# A nanobody against the acidic face of an acyl carrier protein

The surface this nanobody covers, on an acyl carrier protein from Pseudonocardiaceae, consists of helices and loops rich in glutamate and aspartate, with a few hydrophobic side chains among them.

Target sequence: MTQGVTGTPSALQDKIREIVAEELELDQDELSDTGHFVDDYDADSLSLITVIARIEKELGVAVPRDQLTEMATLEQVFAVVGQYATGESRGA

Starting nanobody: QVQLVESGGGLVQAGGSLRLSCAASGSTSNIRPMGWYRQAPGKQREVVATSRTRGKPRYADSVKGRFTISRDNDKNTVDLQMNNLKPEDTADYYCRAGQRLPSGRIEFYWGQGTQVTVSS

This is the structural model for those sequences.
Amino acid sequence: MTQGVTGTPSALQDKIREIVAEELELDQDELSDTGHFVDDYDADSLSLITVIARIEKELGVAVPRDQLTEMATLEQVFAVVGQYATGESRGA
Amino acid sequence: QVQLVESGGGLVQAGGSLRLSCAASGSTSNIRPMGWYRQAPGKQREVVATSRTRGKPRYADSVKGRFTISRDNDKNTVDLQMNNLKPEDTADYYCRAGQRLPSGRIEFYWGQGTQVTVSS
Repeated sequence: MTQGVTGTPSALQDKIREIVAEELELDQDELSDTGHFVDDYDADSLSLITVIARIEKELGVAVPRDQLTEMATLEQVFAVVGQYATGESRGA
Repeated sequence: QVQLVESGGGLVQAGGSLRLSCAASGSTSNIRPMGWYRQAPGKQREVVATSRTRGKPRYADSVKGRFTISRDNDKNTVDLQMNNLKPEDTADYYCRAGQRLPSGRIEFYWGQGTQVTVSS
């Protein structure tokens, strides 16, 4: 049913929001799911690389760094993390 | 274990200026974001300005161009220069700081607040 092969997607999303807010040094109230990390929040690549590393370490989802260009908003991070959380790896 | 003390609030006429200051003390290692928030009577607390270790400062649209946040990382202080003040800026102003703990989590601390009143 809606409980497929992944755990609780909203709980995972909340943890990702927390990681992103911490690494961009934002209040979670400032961070919207559609806000653009670079354009709206002045993120740099080092902050976003650190987000990827924390997602792997804390949530167990390995996202390759070449996915940075596909993760400009939280919605996009949720989609990419969801792809790799199901065990699908992106080849290089 | 981080204590924040605000200063600089007071009564000022519209069009005037005021400078708020916030000093962090106690166990102040790894303080990362620091910022100013405000709460007017009957309203929710809102972000005014934040200073980050990476990236430009952030400002609420209502204060952009009038307020300037500045930070001294050596002293763990953050100041808010408020120019061209308006009666709408009347609020309690709160300092907030985020500290990265050894666990990797960020813990936020709040000051007690300082009152700013802008009379017309």

Numbering is sequential along each chain, not by an antibody scheme, and residues belong to the binder unless marked as the target's. Every structure and outcome here reflects a computed view of the interface, not a laboratory measurement. Each trial modifies the parent, the best design so far.

## CDR2 and the target's loops

Trial 1 makes the substitution R58L. The arginine lies against target L26 and Y41, forms a salt bridge with target E30 and hydrogen-bonds to the backbone of target D40. Predicted affinity turns out about the same, so the parent stays. Leucine keeps only the contact with target L26, but a new hydrogen bond from T50 to target E30 may compensate.

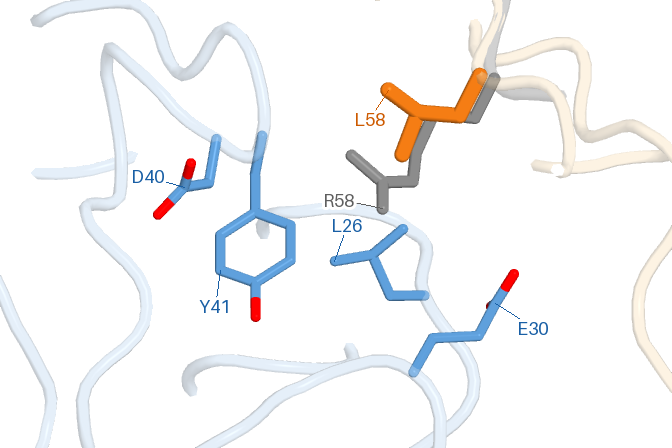
R58L beside target L26, E30, D40 and Y41, with the old side chain gray, the new one orange and target residues blue. Each close-up shows one of several predicted models, with close polar atoms joined by dashes; the text counts only contacts that most of the models share.

Trial 2, T50I, replaces a threonine that just grazes target E30. Carrying it, the binder is impaired in predicted binding. No reliable pose emerges, so poor accommodation of a larger, nonpolar group is only a conjecture.

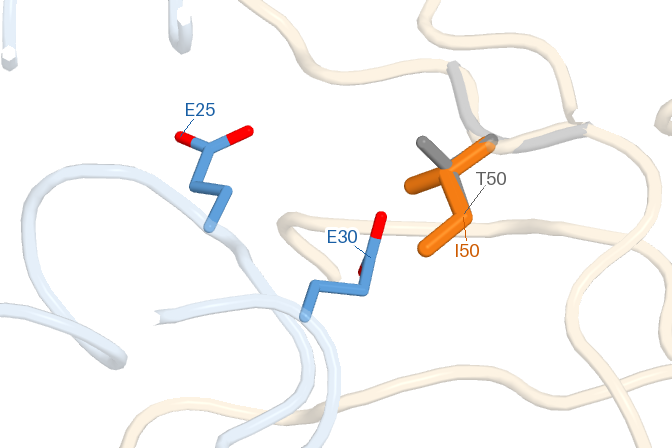
T50I laid onto the parent's pose, near target E25 and E30.

Trial 3, R52G, removes a side chain that hydrogen-bonds to the backbone of target L24 and Y41 and rests on target E25 and L26. This makes the nanobody a poorer predicted binder. Its placement becomes uncertain, suggesting that the arginine anchors it across both target loops.

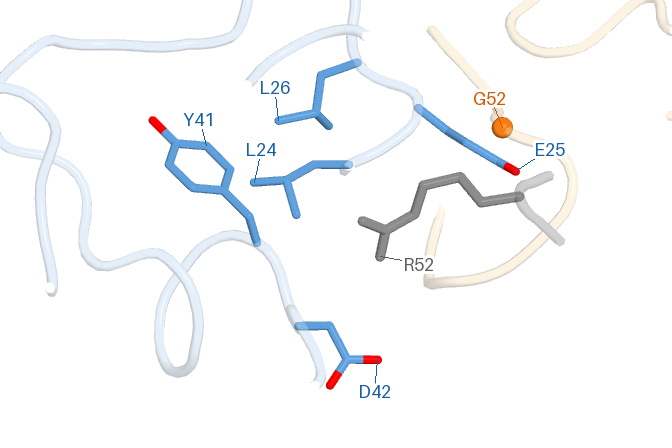
R52G with target L24, E25, L26, Y41 and D42.

## CDR1 and CDR3

Trial 4, R32Y/P33S, changes an arginine that pairs with target E25 and a proline that sits against it. The variant is a weaker predicted hit than the parent. It has no dependable pose, and the effects of lost charge and lost rigidity cannot be separated.

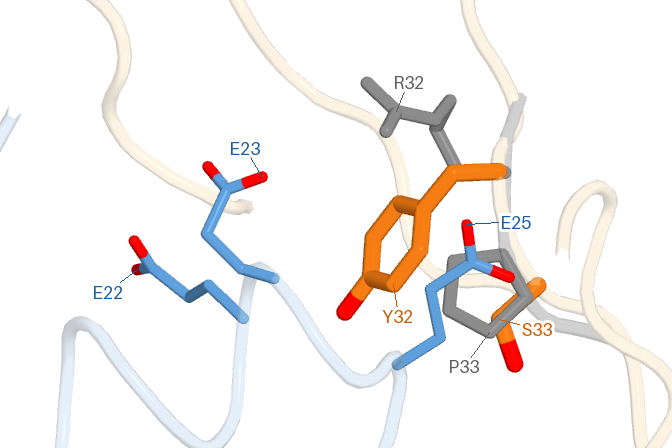
R32Y/P33S laid onto the parent's pose, near target E22, E23 and E25.

Trial 5, F108N, alters a CDR3 residue with no steady target contact. Much predicted affinity is gained, and the variant becomes the parent. N108 makes no steady contact either, but backbone hydrogen bonds appear from binder R54 to target E25 and from G104 to target R54. R105 settles against target E18, while R96 loses its salt bridge to target D27. The effect is probably indirect, perhaps through the shape of CDR3.

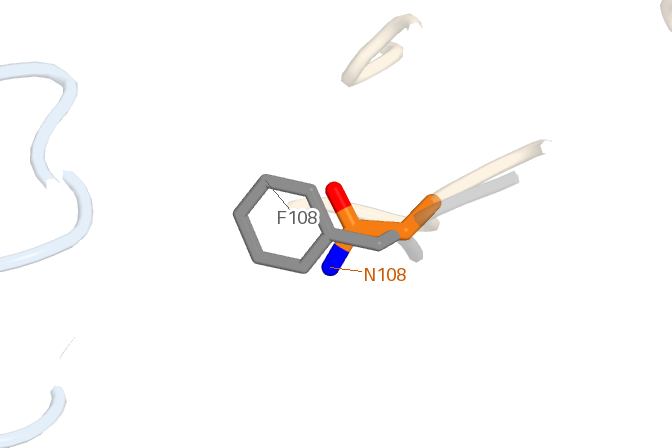
F108N, with no target residue close enough to draw.

Trial 6 is R105H. The arginine forms salt bridges with target E18 and E22 but lies near the like charge of target R54. Modelled affinity turns out essentially unchanged, and R105 stays. Histidine hydrogen-bonds to target E22, R54 and E58, which, with less repulsion, may offset the lost bridges.

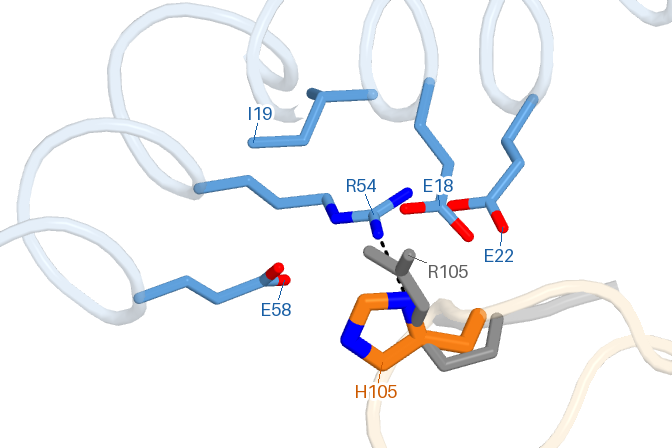
R105H among target E18, E22, R54 and E58.

## CDR2 beside target D42, E30 and E25

Trial 7, K56R, replaces a lysine that leans on target D42 and bonds to it through the backbone. The binder is about unchanged in predicted binding, and the parent stands. Both R56 and R52 gain salt bridges to target D42, but such pairs may barely repay the cost of shedding water.

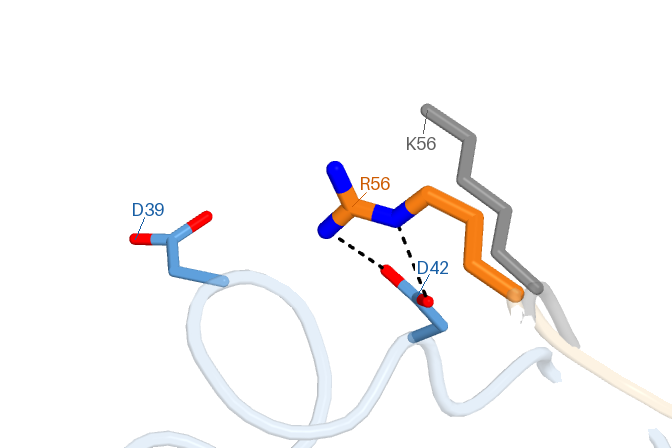
K56R beside target D39 and D42.

Trial 8, R58V, again removes the arginine contacting target L26, E30, D40 and Y41. It makes the nanobody a better predicted binder and is carried forward. Valine fits against target L26 and E30, T50 bonds to target E30, and R52 pairs with target D42, although binder R54 leaves target L46. A compact side chain may let its neighbors engage. Leucine was tried in a different parent, so the comparison is imperfect.

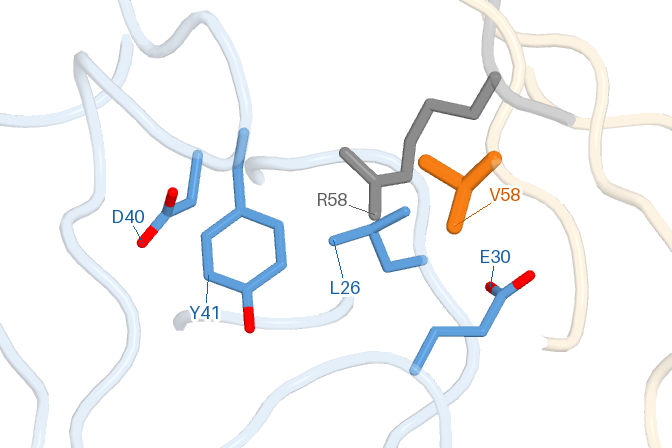
R58V with target L26, E30, D40 and Y41.

Trial 9, T53L, changes a threonine that hydrogen-bonds to target E25 through both backbone and side chain. The variant is a comparable predicted hit and is not kept. Only the backbone bond survives, suggesting that the hydroxyl is dispensable here.

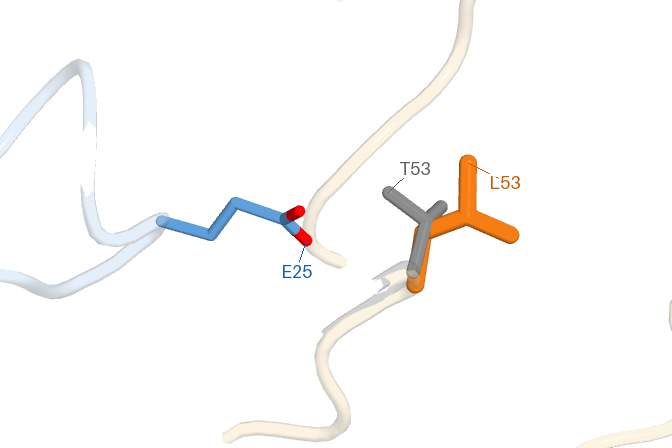
T53L beside target E25.

## The CDRs around target E22 and E25

Trial 10, P33M, replaces the proline resting on target E25. Much predicted affinity is lost. Methionine still touches that glutamate, but the pose shifts, and binder R54, G104 and I106 lose their backbone bonds to target E25, R54 and E22, respectively. Proline's small, rigid ring probably helps seat the whole interface.

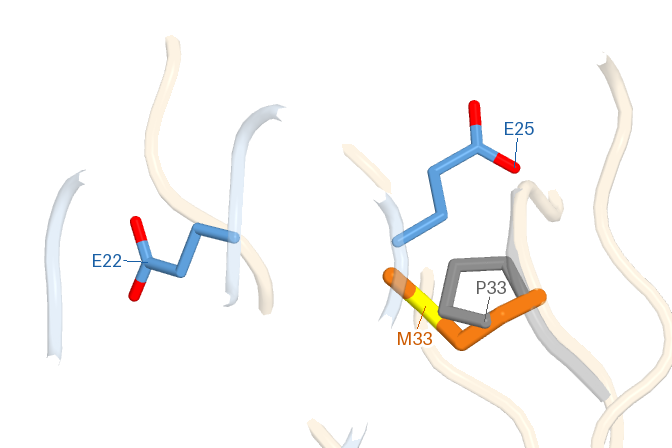
P33M near target E22 and E25.

Trial 11, K56R/R105I, changes the lysine on target D42 and the arginine bridging target E18 and E22. Computed affinity turns out lower. R56 adds bonds to target D39 and D42, but I105 has no steady contact, and the same backbone bonds vanish as in trial 10. Since K56R alone was neutral earlier, the likelier cause is position 105, where polar histidine was tolerated.

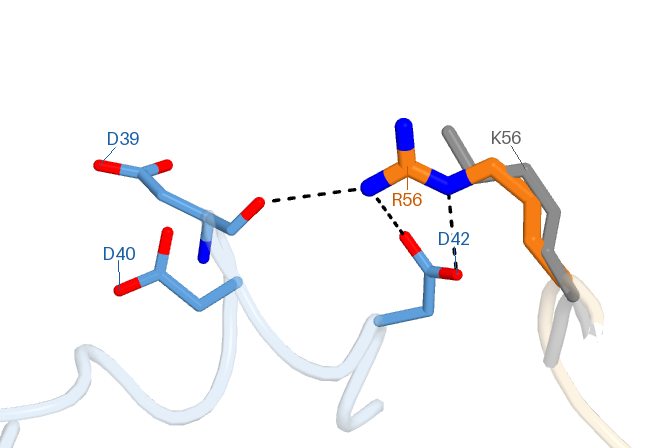
K56R with target D39, D40 and D42.

Trial 12, G55Y/K56R, pairs the same lysine substitution with one at a glycine that scarcely reaches target D42. Carrying both, the binder is improved in predicted binding and becomes the parent. Y55 lies against target L24, E25 and D42 and hydrogen-bonds to target S47 and the backbone of target E23, while R56 pairs with target D42. Given trial 7, the gain probably comes from tyrosine filling unused space, though the two may cooperate.

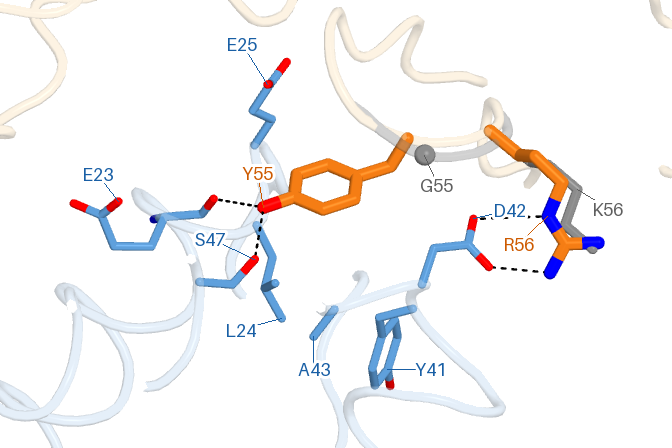
G55Y/K56R among target E23, L24, E25, D42 and S47.

## Hydrophobic side chains in CDR2 and CDR3

Trial 13, V58W, enlarges the residue lying on target L26 and E30. This makes the nanobody a poorer predicted binder. Tryptophan keeps those contacts, and some packing is added elsewhere, but R52 loses its salt bridge to target D42. Bulk here may displace CDR2.

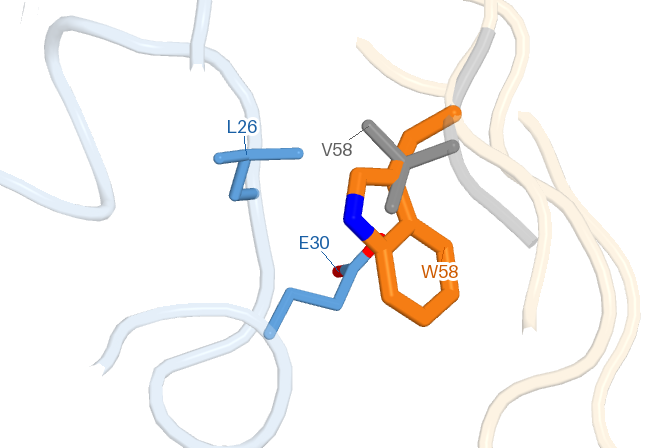
V58W against target L26 and E30.

Trial 14, I106L, changes a residue that touches target E22 and bonds to it through the backbone. The variant is a comparable hit in the prediction, and I106 stays. Leucine preserves both interactions, so branching seems to matter little.

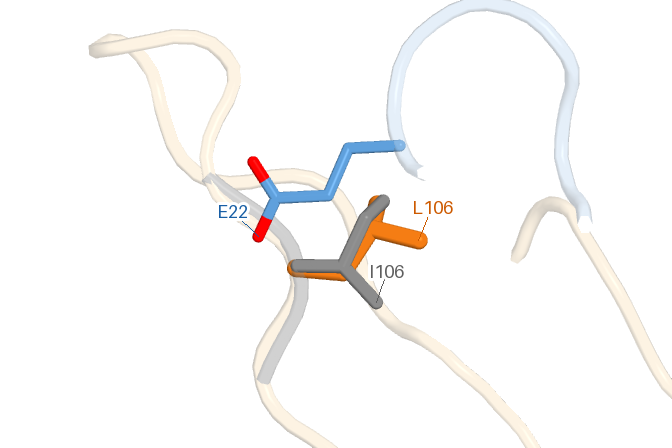
I106L beside target E22.

## Polar contacts across the site

Trial 15 is T53S/Y55E. The threonine bonds to target E25, and the tyrosine spans target E23 to E25, D42 and S47. Predicted affinity is lost by a wide margin. Serine keeps threonine's bonds, but E55 retains only the contact with target D42 and brings negative charge near target E25, to which binder R54 loses its backbone bond. Repulsion and lost packing are plausible causes, although neither substitution is tested alone.

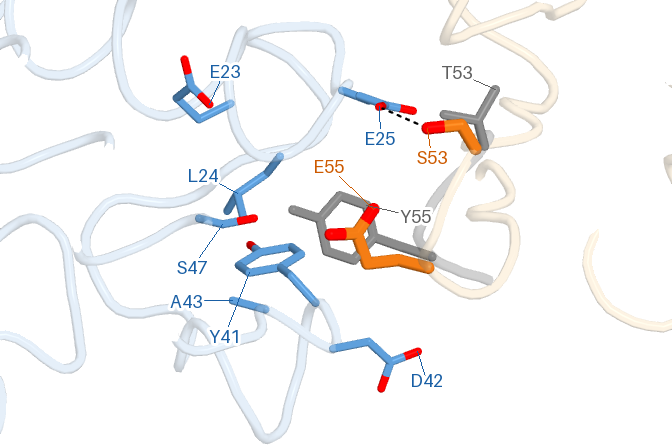
T53S/Y55E among target E23, L24, E25, D42 and S47.

Trial 16, R56Y, replaces the arginine paired with target D42. Expected affinity turns out about the same, and R56 stays. Tyrosine keeps the backbone bond and packing without the salt bridge, again suggesting that charge here is secondary.

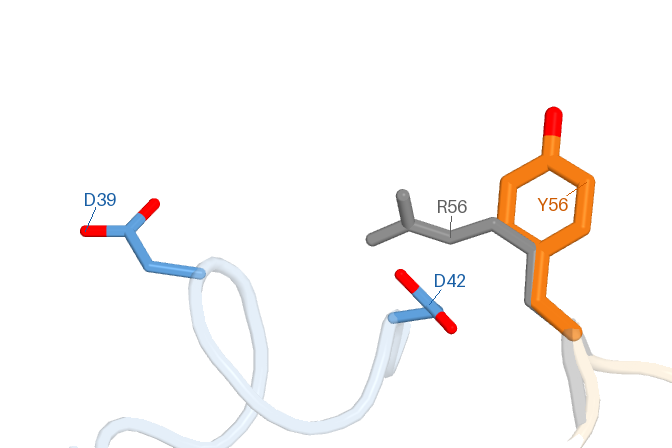
R56Y near target D39 and D42.

Trial 17 makes R32Y alone, at an arginine that now rests against target E25. The binder is greatly impaired in predicted binding. Tyrosine hardly reaches that glutamate, and R52, binder R54 and V58 lose interactions with target D42, S47 and E30, respectively, although R96 gains a salt bridge to target E30. R32 may help position CDR2 on this acidic surface.

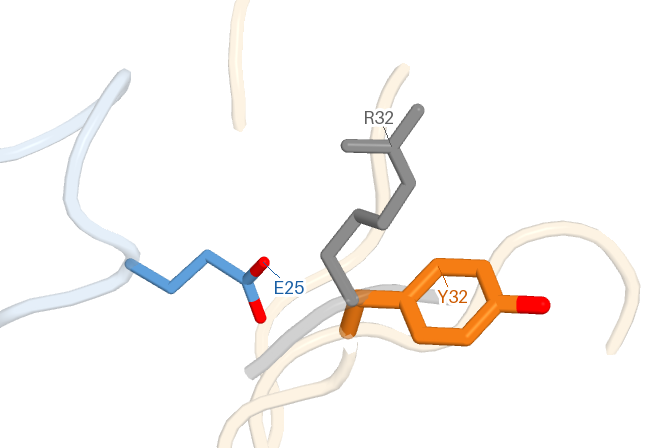
R32Y beside target E25.

Trial 18, T53L/Y55R, changes the threonine and tyrosine that both contact target E25. Together they make a poorer predicted binder. R55 pairs with target E25 and bonds to target E23, D42 and S47, but leaves target L24. L53 loses its hold on target E25, and binder R54 its bonds to target E25, D44 and S47. The added charge apparently cannot repay this disruption. T53L was tolerated before Y55 arrived, so either Y55R or the combination may be responsible.

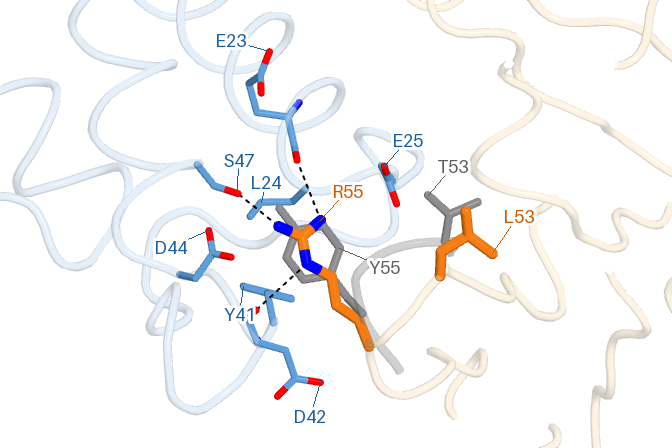
T53L/Y55R among target E23, L24, E25, D42, D44 and S47.

Trial 19 is T50V/G104L. The threonine hydrogen-bonds to target E30, and the glycine backbone to target R54. As a result of the pair, predicted affinity is lost. L104 keeps its backbone bond and adds packing, but V50 cannot bond to target E30, and V58 also loses that contact. The missing hydroxyl would fit trial 2, though neither substitution is isolated.

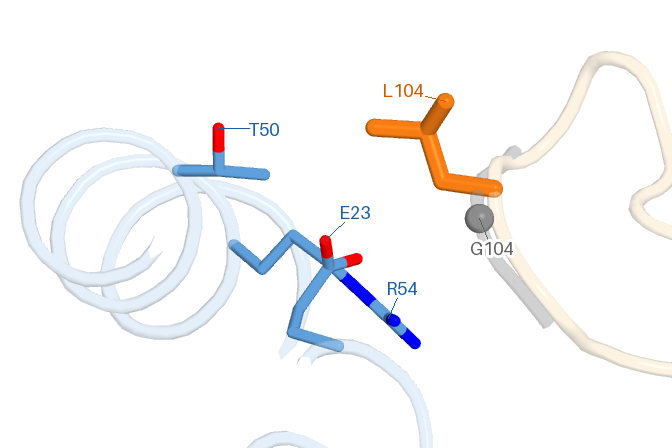
G104L near target E23, T50 and R54.

## The whole interface

The best design carries G55Y/K56R/R58V/F108N. It is predicted to bind far better than the starting nanobody, with a confidently modelled interface.

Final sequence: QVQLVESGGGLVQAGGSLRLSCAASGSTSNIRPMGWYRQAPGKQREVVATSRTRYRPVYADSVKGRFTISRDNDKNTVDLQMNNLKPEDTADYYCRAGQRLPSGRIENYWGQGTQVTVSS

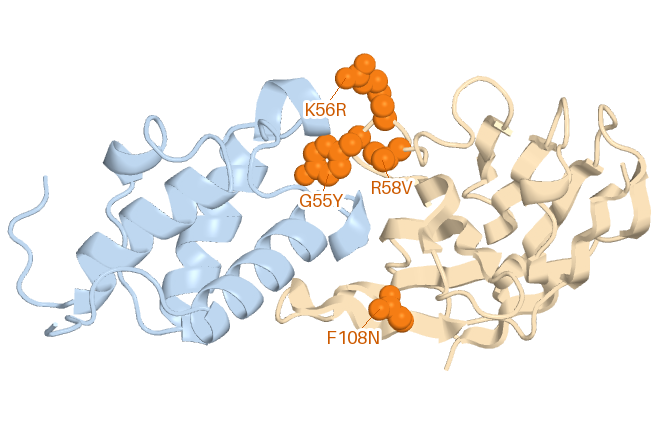
The final complex, with the target pale blue, the binder pale orange and side chains that differ from the start as orange spheres.

The predictions favor a binder centered on target E25 and the loop around target D42. R32 and a rigid P33 rest on that glutamate, R52 spans the loops, binder R54 reaches target D44, and Y55 supplies an aromatic ring with a hydroxyl. Near target E30, they favor a small polar residue at 50 and a compact hydrophobic one at 58. In CDR3, they favor a hydrogen-bonding side chain at 105, intact backbone bonds at 104 and 106, and asparagine over phenylalanine at 108. Positions 53, 56 and 106 tolerate the single substitutions tried.

They disfavor stripping the side chain from 52, tyrosine at 32, methionine at 33, tryptophan at 58 and, with less certainty, charged residues at 55 or nonpolar ones at 50 and 105. Even on this acidic surface, an extra salt bridge appears to count for less than a close fit that preserves the backbone hydrogen bonds.